# Nanobody variants against a streptococcal DUF5067 protein

The target is a DUF5067 domain-containing protein from Streptococcus.

Target sequence: MIELGKKLVKEHPEDGKQGEITLYYTGSTYTLNQQEYVVFMLVNKTTTNIDHDAEFKLNWSYDGQSIYQNQLVEYSISENGKLPTQSATIFLLPLTSEQSSIVEKISDETKMSLSITDIMMK

Starting nanobody, numbered sequentially along the chain: QVQLVESGGGLVQPGGSLRLSCAASGFTPKHVFMTWVRQAPGKGPEWIATILVLGSPFYADSTKGRFTISRDNAKNTLYLQMTSLKPEDTALYYCARYTLSADSEEPLEYRGPGTQVTVSS

In silico complex, binder last:
Amino acid sequence: MIELGKKLVKEHPEDGKQGEITLYYTGSTYTLNQQEYVVFMLVNKTTTNIDHDAEFKLNWSYDGQSIYQNQLVEYSISENGKLPTQSATIFLLPLTSEQSSIVEKISDETKMSLSITDIMMK
Amino acid sequence: QVQLVESGGGLVQPGGSLRLSCAASGFTPKHVFMTWVRQAPGKGPEWIATILVLGSPFYADSTKGRFTISRDNAKNTLYLQMTSLKPEDTALYYCARYTLSADSEEPLEYRGPGTQVTVSS
């Protein structure tokens, strides 16, 4: 988990829609032990803290190519920490080799579609 | 290895504008985001704005609508355009660049010494 970046962004998040939880692709990937991860920023603009484990579904495509489609994602408090209202954090997801090849093509944000749905606190 | 140098600060009247620059030199590792932070005398550091590698900007509430963060990839330079400046914007402004390391889950921070902004009539 990226603690320093979370401190600087977490207290003053912007550009998330009010009343929503939103993911932003940072433009970076991260490789650890031959596993590549996409680096997202997760923003909580709701009135509810994320202080329990949660899950949601993720859709991400670029130029008509799907990277994630209705992908179930679990947000673990033990791994990621709590996410208070009006805050943001760095959030990592693993990529397969095929997904990574699509992510490497991303250069035009207008061709990208990224959304989360079906948010449920456990 | 990375050196960051801020410039563009100075004395300005309330309602005025300034454009701060942060030039990077040396070998630049891949970064996750770049940030402007300010520190007024006797106060802790205050986050101002962050820009992601893909260009998405984020702003603190205190400066939203008045400040714009941007970058110039060709010049390896980060900018903060400030407008509608107020006396409470008086502070030392510095930039930081954050990267992920294969040896750590936490980002490495590279920051500059800062440039002074003084807003006074």
């Amino acid at each position: 988990m990226i603690e320093l970046g979370k401190k600087l962004v977490k207290e003053h998040p912007e550009d998330g829609k009010q009343g929503e939880i939103t993911l932003y692709y940072t433009g970076s990937t991260y490789t650890l032990n031959q596993q590549e991860y996409v680096v997202f920023m997760l923003v909580n603009k709701t009135t509810t803290n994320i202080d329990h484990d949660a899950e949601f579904k993720l859709n991400w495509s670029y130029d008509g190519q799907s990277i994630y489609q209705n992908q179930l994602v679990e947000y673990s408090i033990s791994e990621n920490g709590k996410l208070p209202t009006q805050s943001a954090t760095i959030f990592l997801l693993p990529l397969t080799s095929e997904q990574s090849s699509i992510v490497e093509k991303i250069s035009d944000e207008t061709k990208m579609s990224l959304s989360i749905t079906d948010i449920m606190m456990k | 290895q990375v050196q960051l140098v801020e410039s563009g600060g100075g004395l300005v009247q309330p309602g005025g504008s300034l454009r701060l620059s942060c030039a990077a030199s040396g070998f630049t590792p891949k970064h996750v985001f770049m940030t402007w932070v300010r520190q007024a005398p006797g106060k802790g550091p205050e986050w101002i704005a962050t820009i992601l590698v893909l260009g998405s900007p984020f702003y603190a509430d205190s400066t939203k609508g008045r400040f714009t963060i941007s970058r110039d990839n060709a010049k390896n330079t980060l900018y903060l355009q400030m407008t509608s400046l107020k006396p409470e914007d008086t502070a030392l402004y510095y930039c930081a660049r954050y990267t992920l390391s294969a040896d750590s889950e936490e980002p490495l921070e590279y920051r500059g010494p800062g440039t002074q902004v003084t807003v006074s009539s």

All structures and binding outcomes here are computer predictions rather than measurements.

## The CDR loops and the target's strands

What happens when the binder's CDR3 takes the mutation leucine 100 to phenylalanine?

It is expected to hurt binding, so the starting design remains the current lead. Leu100 rests against target Ile2 and Tyr30. A rigid aromatic ring may fit there less well, but the variant has no reliable pose to confirm this.

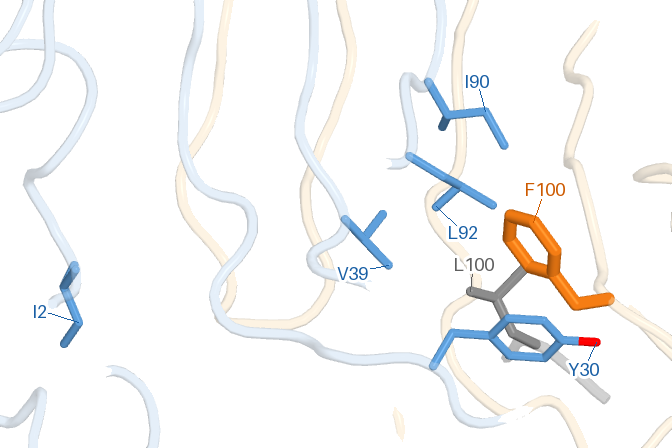
Leucine 100 to phenylalanine, with the old side chain gray, the new one orange, and target residues including Ile2 and Tyr30 blue. These views use one predicted model apiece and draw its polar contacts as dashes; a bond that most other predictions lack is treated as absent in the text.

How does a variant combining valine 32 to leucine, proline 57 to threonine and alanine 102 to glutamate fare?

These mutations, one per CDR, are together expected to hurt. Val32 sits against target Thr26 and Val39, where leucine might crowd, while Pro57 and Ala102 only graze the target. The new contacts are uncertain, and no single mutation can be blamed.

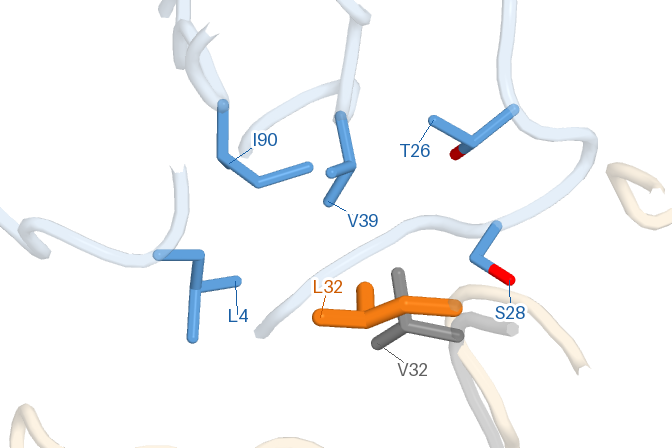
Valine 32 to leucine, near target Thr26 and Val39.

## CDR2 around target Thr26

What follows from pairing leucine 52 to isoleucine with leucine 54 to phenylalanine?

The pair is expected to hurt. In the current lead, Leu52 meets target Thr26 and Met41, and Leu54 lies against target Tyr25, Glu109 and Met112. The variant cannot be placed reliably, but both replacements are hydrophobic, which suggests that shape matters.

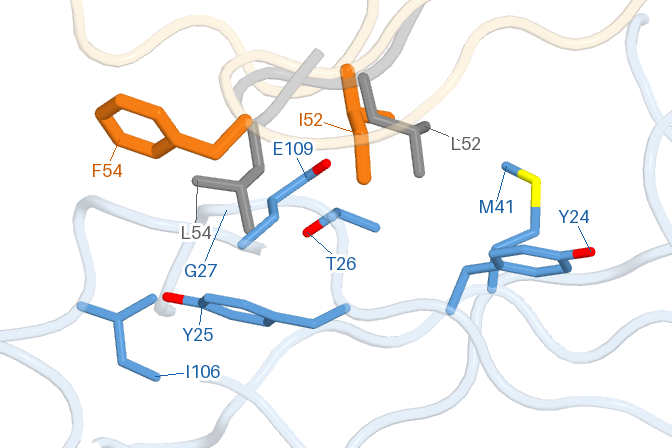
Leucine 52 to isoleucine and leucine 54 to phenylalanine, overlaid on the lead's pose by target Tyr25, Thr26 and Met41.

Does valine 53 to proline, with proline 107 to leucine in CDR3, help or hurt?

This variant is expected to hurt, and its pose is unresolved. Val53 makes a backbone-to-backbone hydrogen bond with target Thr26, while Pro107 touches target Ile2 and Leu4. Proline lacks an amide hydrogen and restricts the backbone, so at position 53 it could disrupt that pairing.

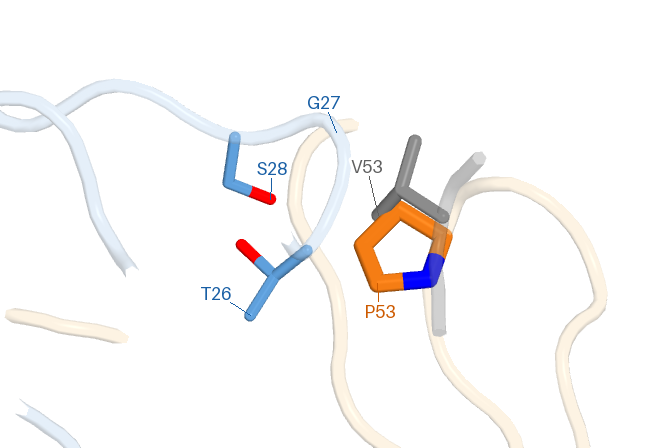
Valine 53 to proline, beside target Thr26, Gly27 and Ser28.

What about valine 32 to glutamine, leucine 52 to alanine and leucine 54 to threonine?

Together they are expected to hurt. All three original side chains supply nonpolar surface around target Thr26. Smaller or more polar replacements plausibly weaken that patch, although no dependable structure emerges.

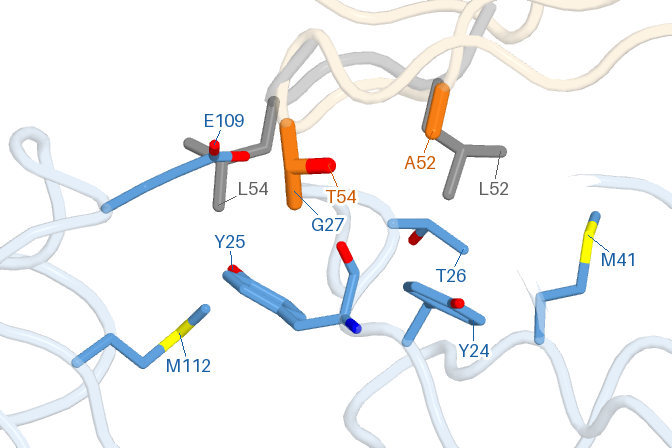
Leucine 52 to alanine and leucine 54 to threonine, overlaid on the lead's pose near target Tyr25, Thr26 and Met41.

## CDR2 and the rim of the interface

How does the binder respond to tyrosine 59 to arginine, glutamate 105 to aspartate and glutamate 109 to serine?

The combination is expected to hurt. Tyr59 in CDR2 leans on target Glu14, whereas the two CDR3 glutamates hardly reach the target. Arginine could in principle pair with Glu14, but the variant's placement is uncertain and the contacts do not explain the result.

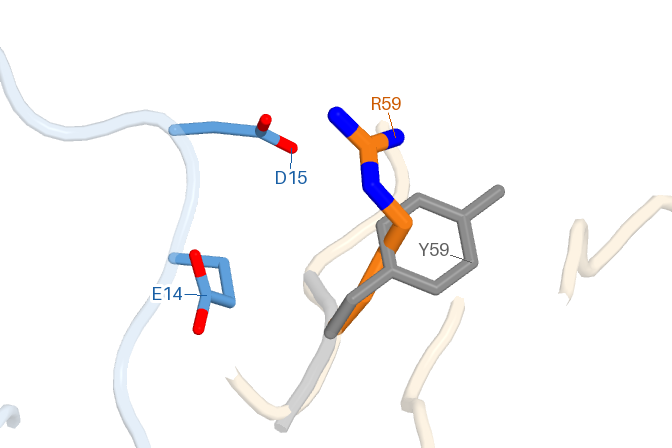
Tyrosine 59 to arginine, overlaid on the lead's pose beside target Glu14 and Asp15.

What does valine 53 to leucine do alone?

It is expected to hurt, and leaves no trustworthy pose. Besides bonding to target Thr26, Val53 lies against target Gly27. Its compact, beta-branched side chain may support an extended backbone better than either leucine or proline.

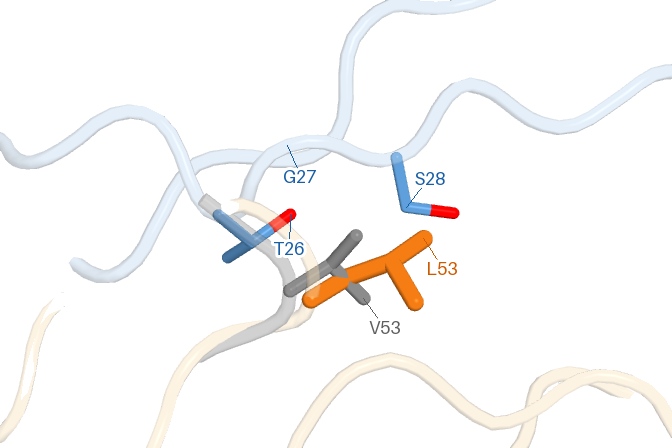
Valine 53 to leucine, with target Thr26, Gly27 and Ser28.

And phenylalanine 58 to valine?

This mutation is also expected to hurt. The Phe58 ring spans target Asp15, Tyr24 and Met41. Valine is probably too short to do the same, though its contacts cannot be established.

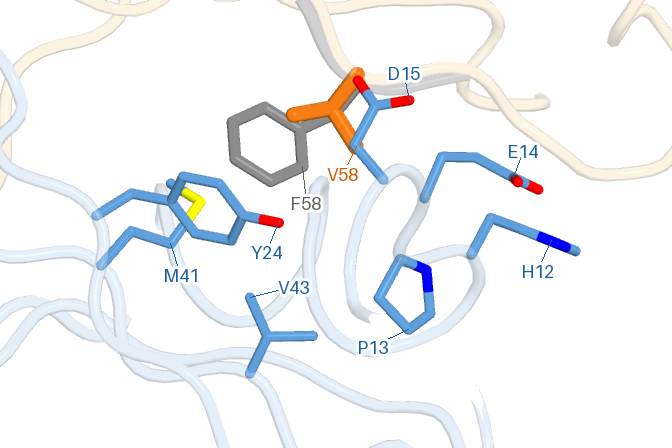
Phenylalanine 58 to valine, overlaid on the lead's pose near target Asp15, Tyr24 and Met41.

What comes of serine 56 to arginine, proline 57 to asparagine and tyrosine 59 to leucine?

This CDR2 variant is expected to hurt. Ser56 and Pro57 only brush target Glu109 and Asp15, respectively, while Tyr59 contacts target Glu14. Arginine's bulk or the loss of the tyrosine ring could be responsible, but there is no reliable pose to consult.

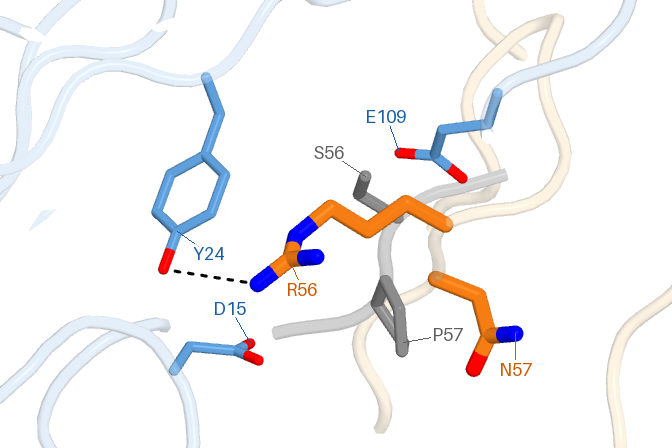
Serine 56 to arginine and proline 57 to asparagine, near target Asp15, Tyr24 and Glu109.

How do lysine 30 to leucine, phenylalanine 58 to tryptophan and glutamate 106 to aspartate fare together?

They are expected to hurt, with the new geometry left uncertain. Leucine cannot reproduce the side-chain hydrogen bond from Lys30 in CDR1 to target Thr29, and tryptophan may overfill the Phe58 site. Glu106 scarcely meets target Met1.

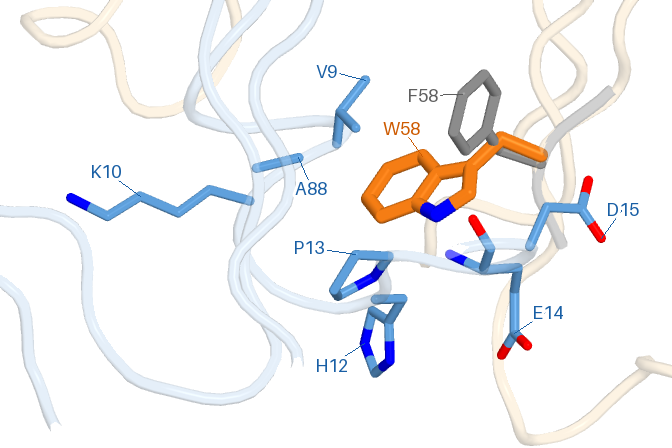
Phenylalanine 58 to tryptophan, overlaid on the lead's pose near target Val9, His12 and Asp15.

What is the effect of serine 56 to threonine with proline 57 to threonine?

The pair is expected to help, and this variant becomes the current lead. Where Ser56 merely skimmed target Glu109, Thr56 settles against target Tyr24, plausibly through its added methyl group. Position 57 gives up its faint contact with target Asp15 and gains no lasting partner, though removing proline might relax the loop. Neither mutation can be credited alone.

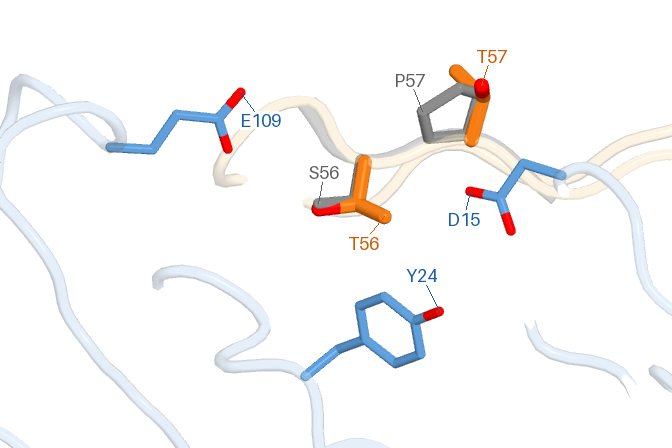
Serine 56 to threonine and proline 57 to threonine, with target Asp15, Tyr24 and Glu109.

## Binder position 52 and target Met41

On this new lead, what does leucine 52 to asparagine do?

It is expected to hurt badly, and no credible pose remains. Leu52 covers target Thr26 and Met41, and a polar amide is probably a poor partner for the methyl group and thioether there.

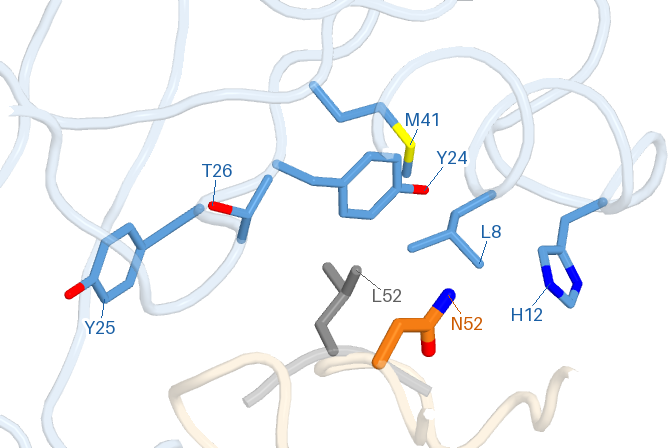
Leucine 52 to asparagine, near target Tyr24, Thr26 and Met41.

How does leucine 52 to isoleucine compare with the current lead?

It too is expected to hurt greatly, with its contacts undetermined. Isoleucine matches leucine in size but branches closer to the backbone. The fit against target Thr26 and Met41 therefore seems to depend on shape as well as hydrophobicity.

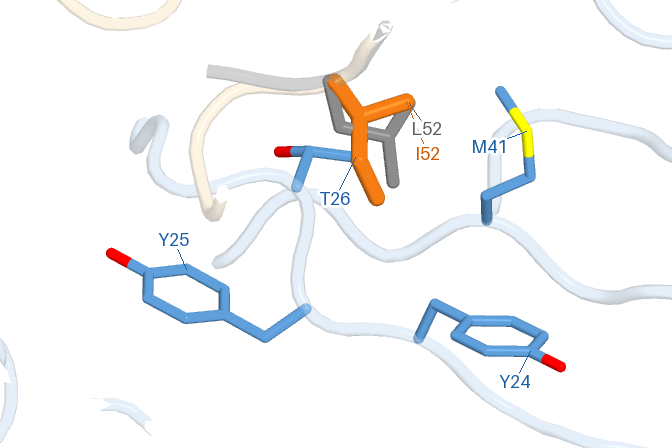
Leucine 52 to isoleucine, overlaid on the lead's pose beside target Thr26 and Met41.

## The surface around target Ile90, Tyr30 and Met41

What happens with proline 107 to leucine by itself?

It is expected to help greatly and is carried into the current lead. Pro107 touched target Ile2, whereas Leu107 reaches target Ile90, a hydrophobic strand residue that should suit it. Binder Glu105 also gains contact with target Leu92, while binder Thr50 loses target Leu8. The earlier variant containing Leu107 may thus have suffered from Pro53, although it also lacked the two threonines.

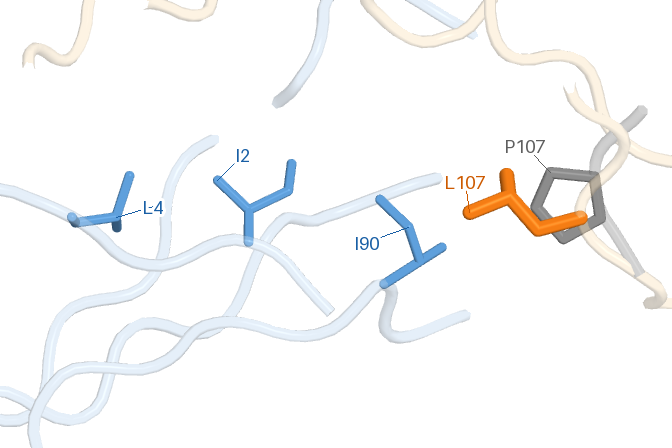
Proline 107 to leucine, with target Ile2, Leu4 and Ile90.

What results from lysine 30 to glycine, methionine 34 to aspartate and glutamate 105 to proline?

The trio is expected to help, and all three join the current lead. The pose shifts, and Pro105 lies against target Tyr30, whereas Glu105 met target Leu92. Gly30 gives up lysine's contacts with target Ser28 and Thr29, and position 34 has no consistent partner before or after. Proline often sits well on an aromatic ring, but its contribution is not isolated.

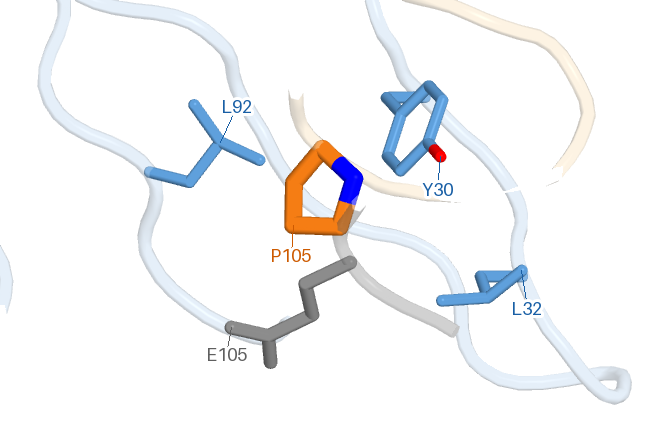
Glutamate 105 to proline, near target Tyr30, Leu32 and Leu92.

Does leucine 52 to glutamine help or hurt?

It is expected to hurt, so Leu52 stays. Gln52 keeps contact with target Thr26 but loses target Met41. The pose shifts, and binder Trp47 in the framework parts from target Val9. As with asparagine, a polar amide appears less suited to this site.

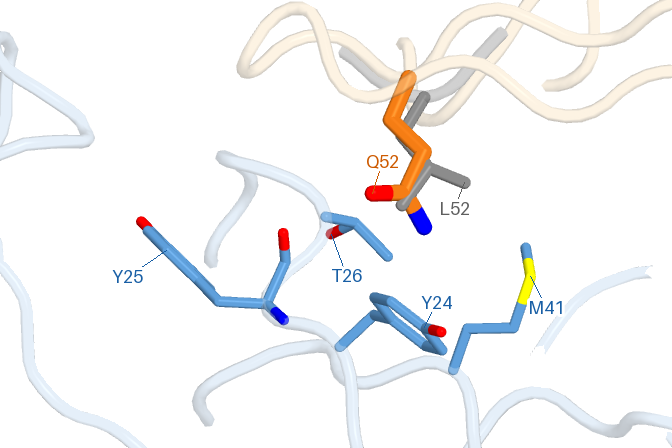
Leucine 52 to glutamine, beside target Thr26 and Met41.

## The whole interface

The best design carries Gly30, Asp34, Thr56, Thr57, Pro105 and Leu107. It is predicted to bind far better than the starting nanobody, with a confidently modelled interface.

Its sequence: QVQLVESGGGLVQPGGSLRLSCAASGFTPGHVFDTWVRQAPGKGPEWIATILVLGTTFYADSTKGRFTISRDNAKNTLYLQMTSLKPEDTALYYCARYTLSADSPELLEYRGPGTQVTVSS

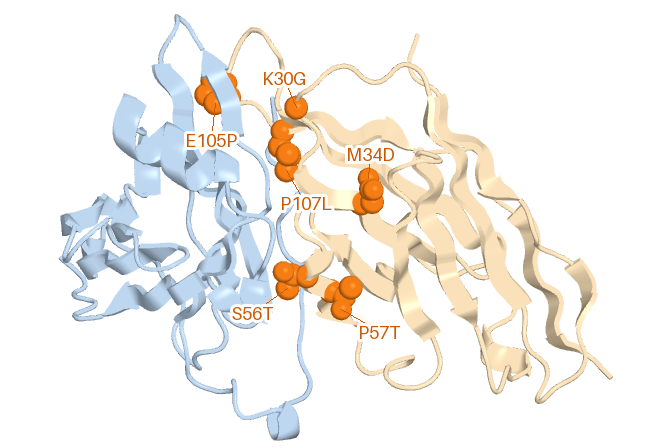
The final complex, with the target pale blue, the binder pale orange and side chains that differ from the start as orange spheres.

The predictions favor a binder that pairs its backbone with the target's and covers the nearby nonpolar surface. Binder Val53 and Leu54 form backbone hydrogen bonds with target Thr26, flanked by a small hydrophobic Val32 and by Leu52, which is preferred to every replacement tried. Binder Phe33 and Phe58 bring aromatic rings to target Met41, and Trp47 covers target Leu8 through Lys10. The small, polar Thr56 touches target Tyr24 and hydrogen bonds to target Glu109.

In CDR3, the predictions favor aliphatic side chains: Leu100 against target Tyr30, Val39 and Leu92, Leu107 against target Ile90, and, less certainly, Pro105 against target Tyr30. They argue against polar or beta-branched residues at binder position 52, leucine and probably proline at 53, shrinking the ring at 58 to valine, and phenylalanine at 100.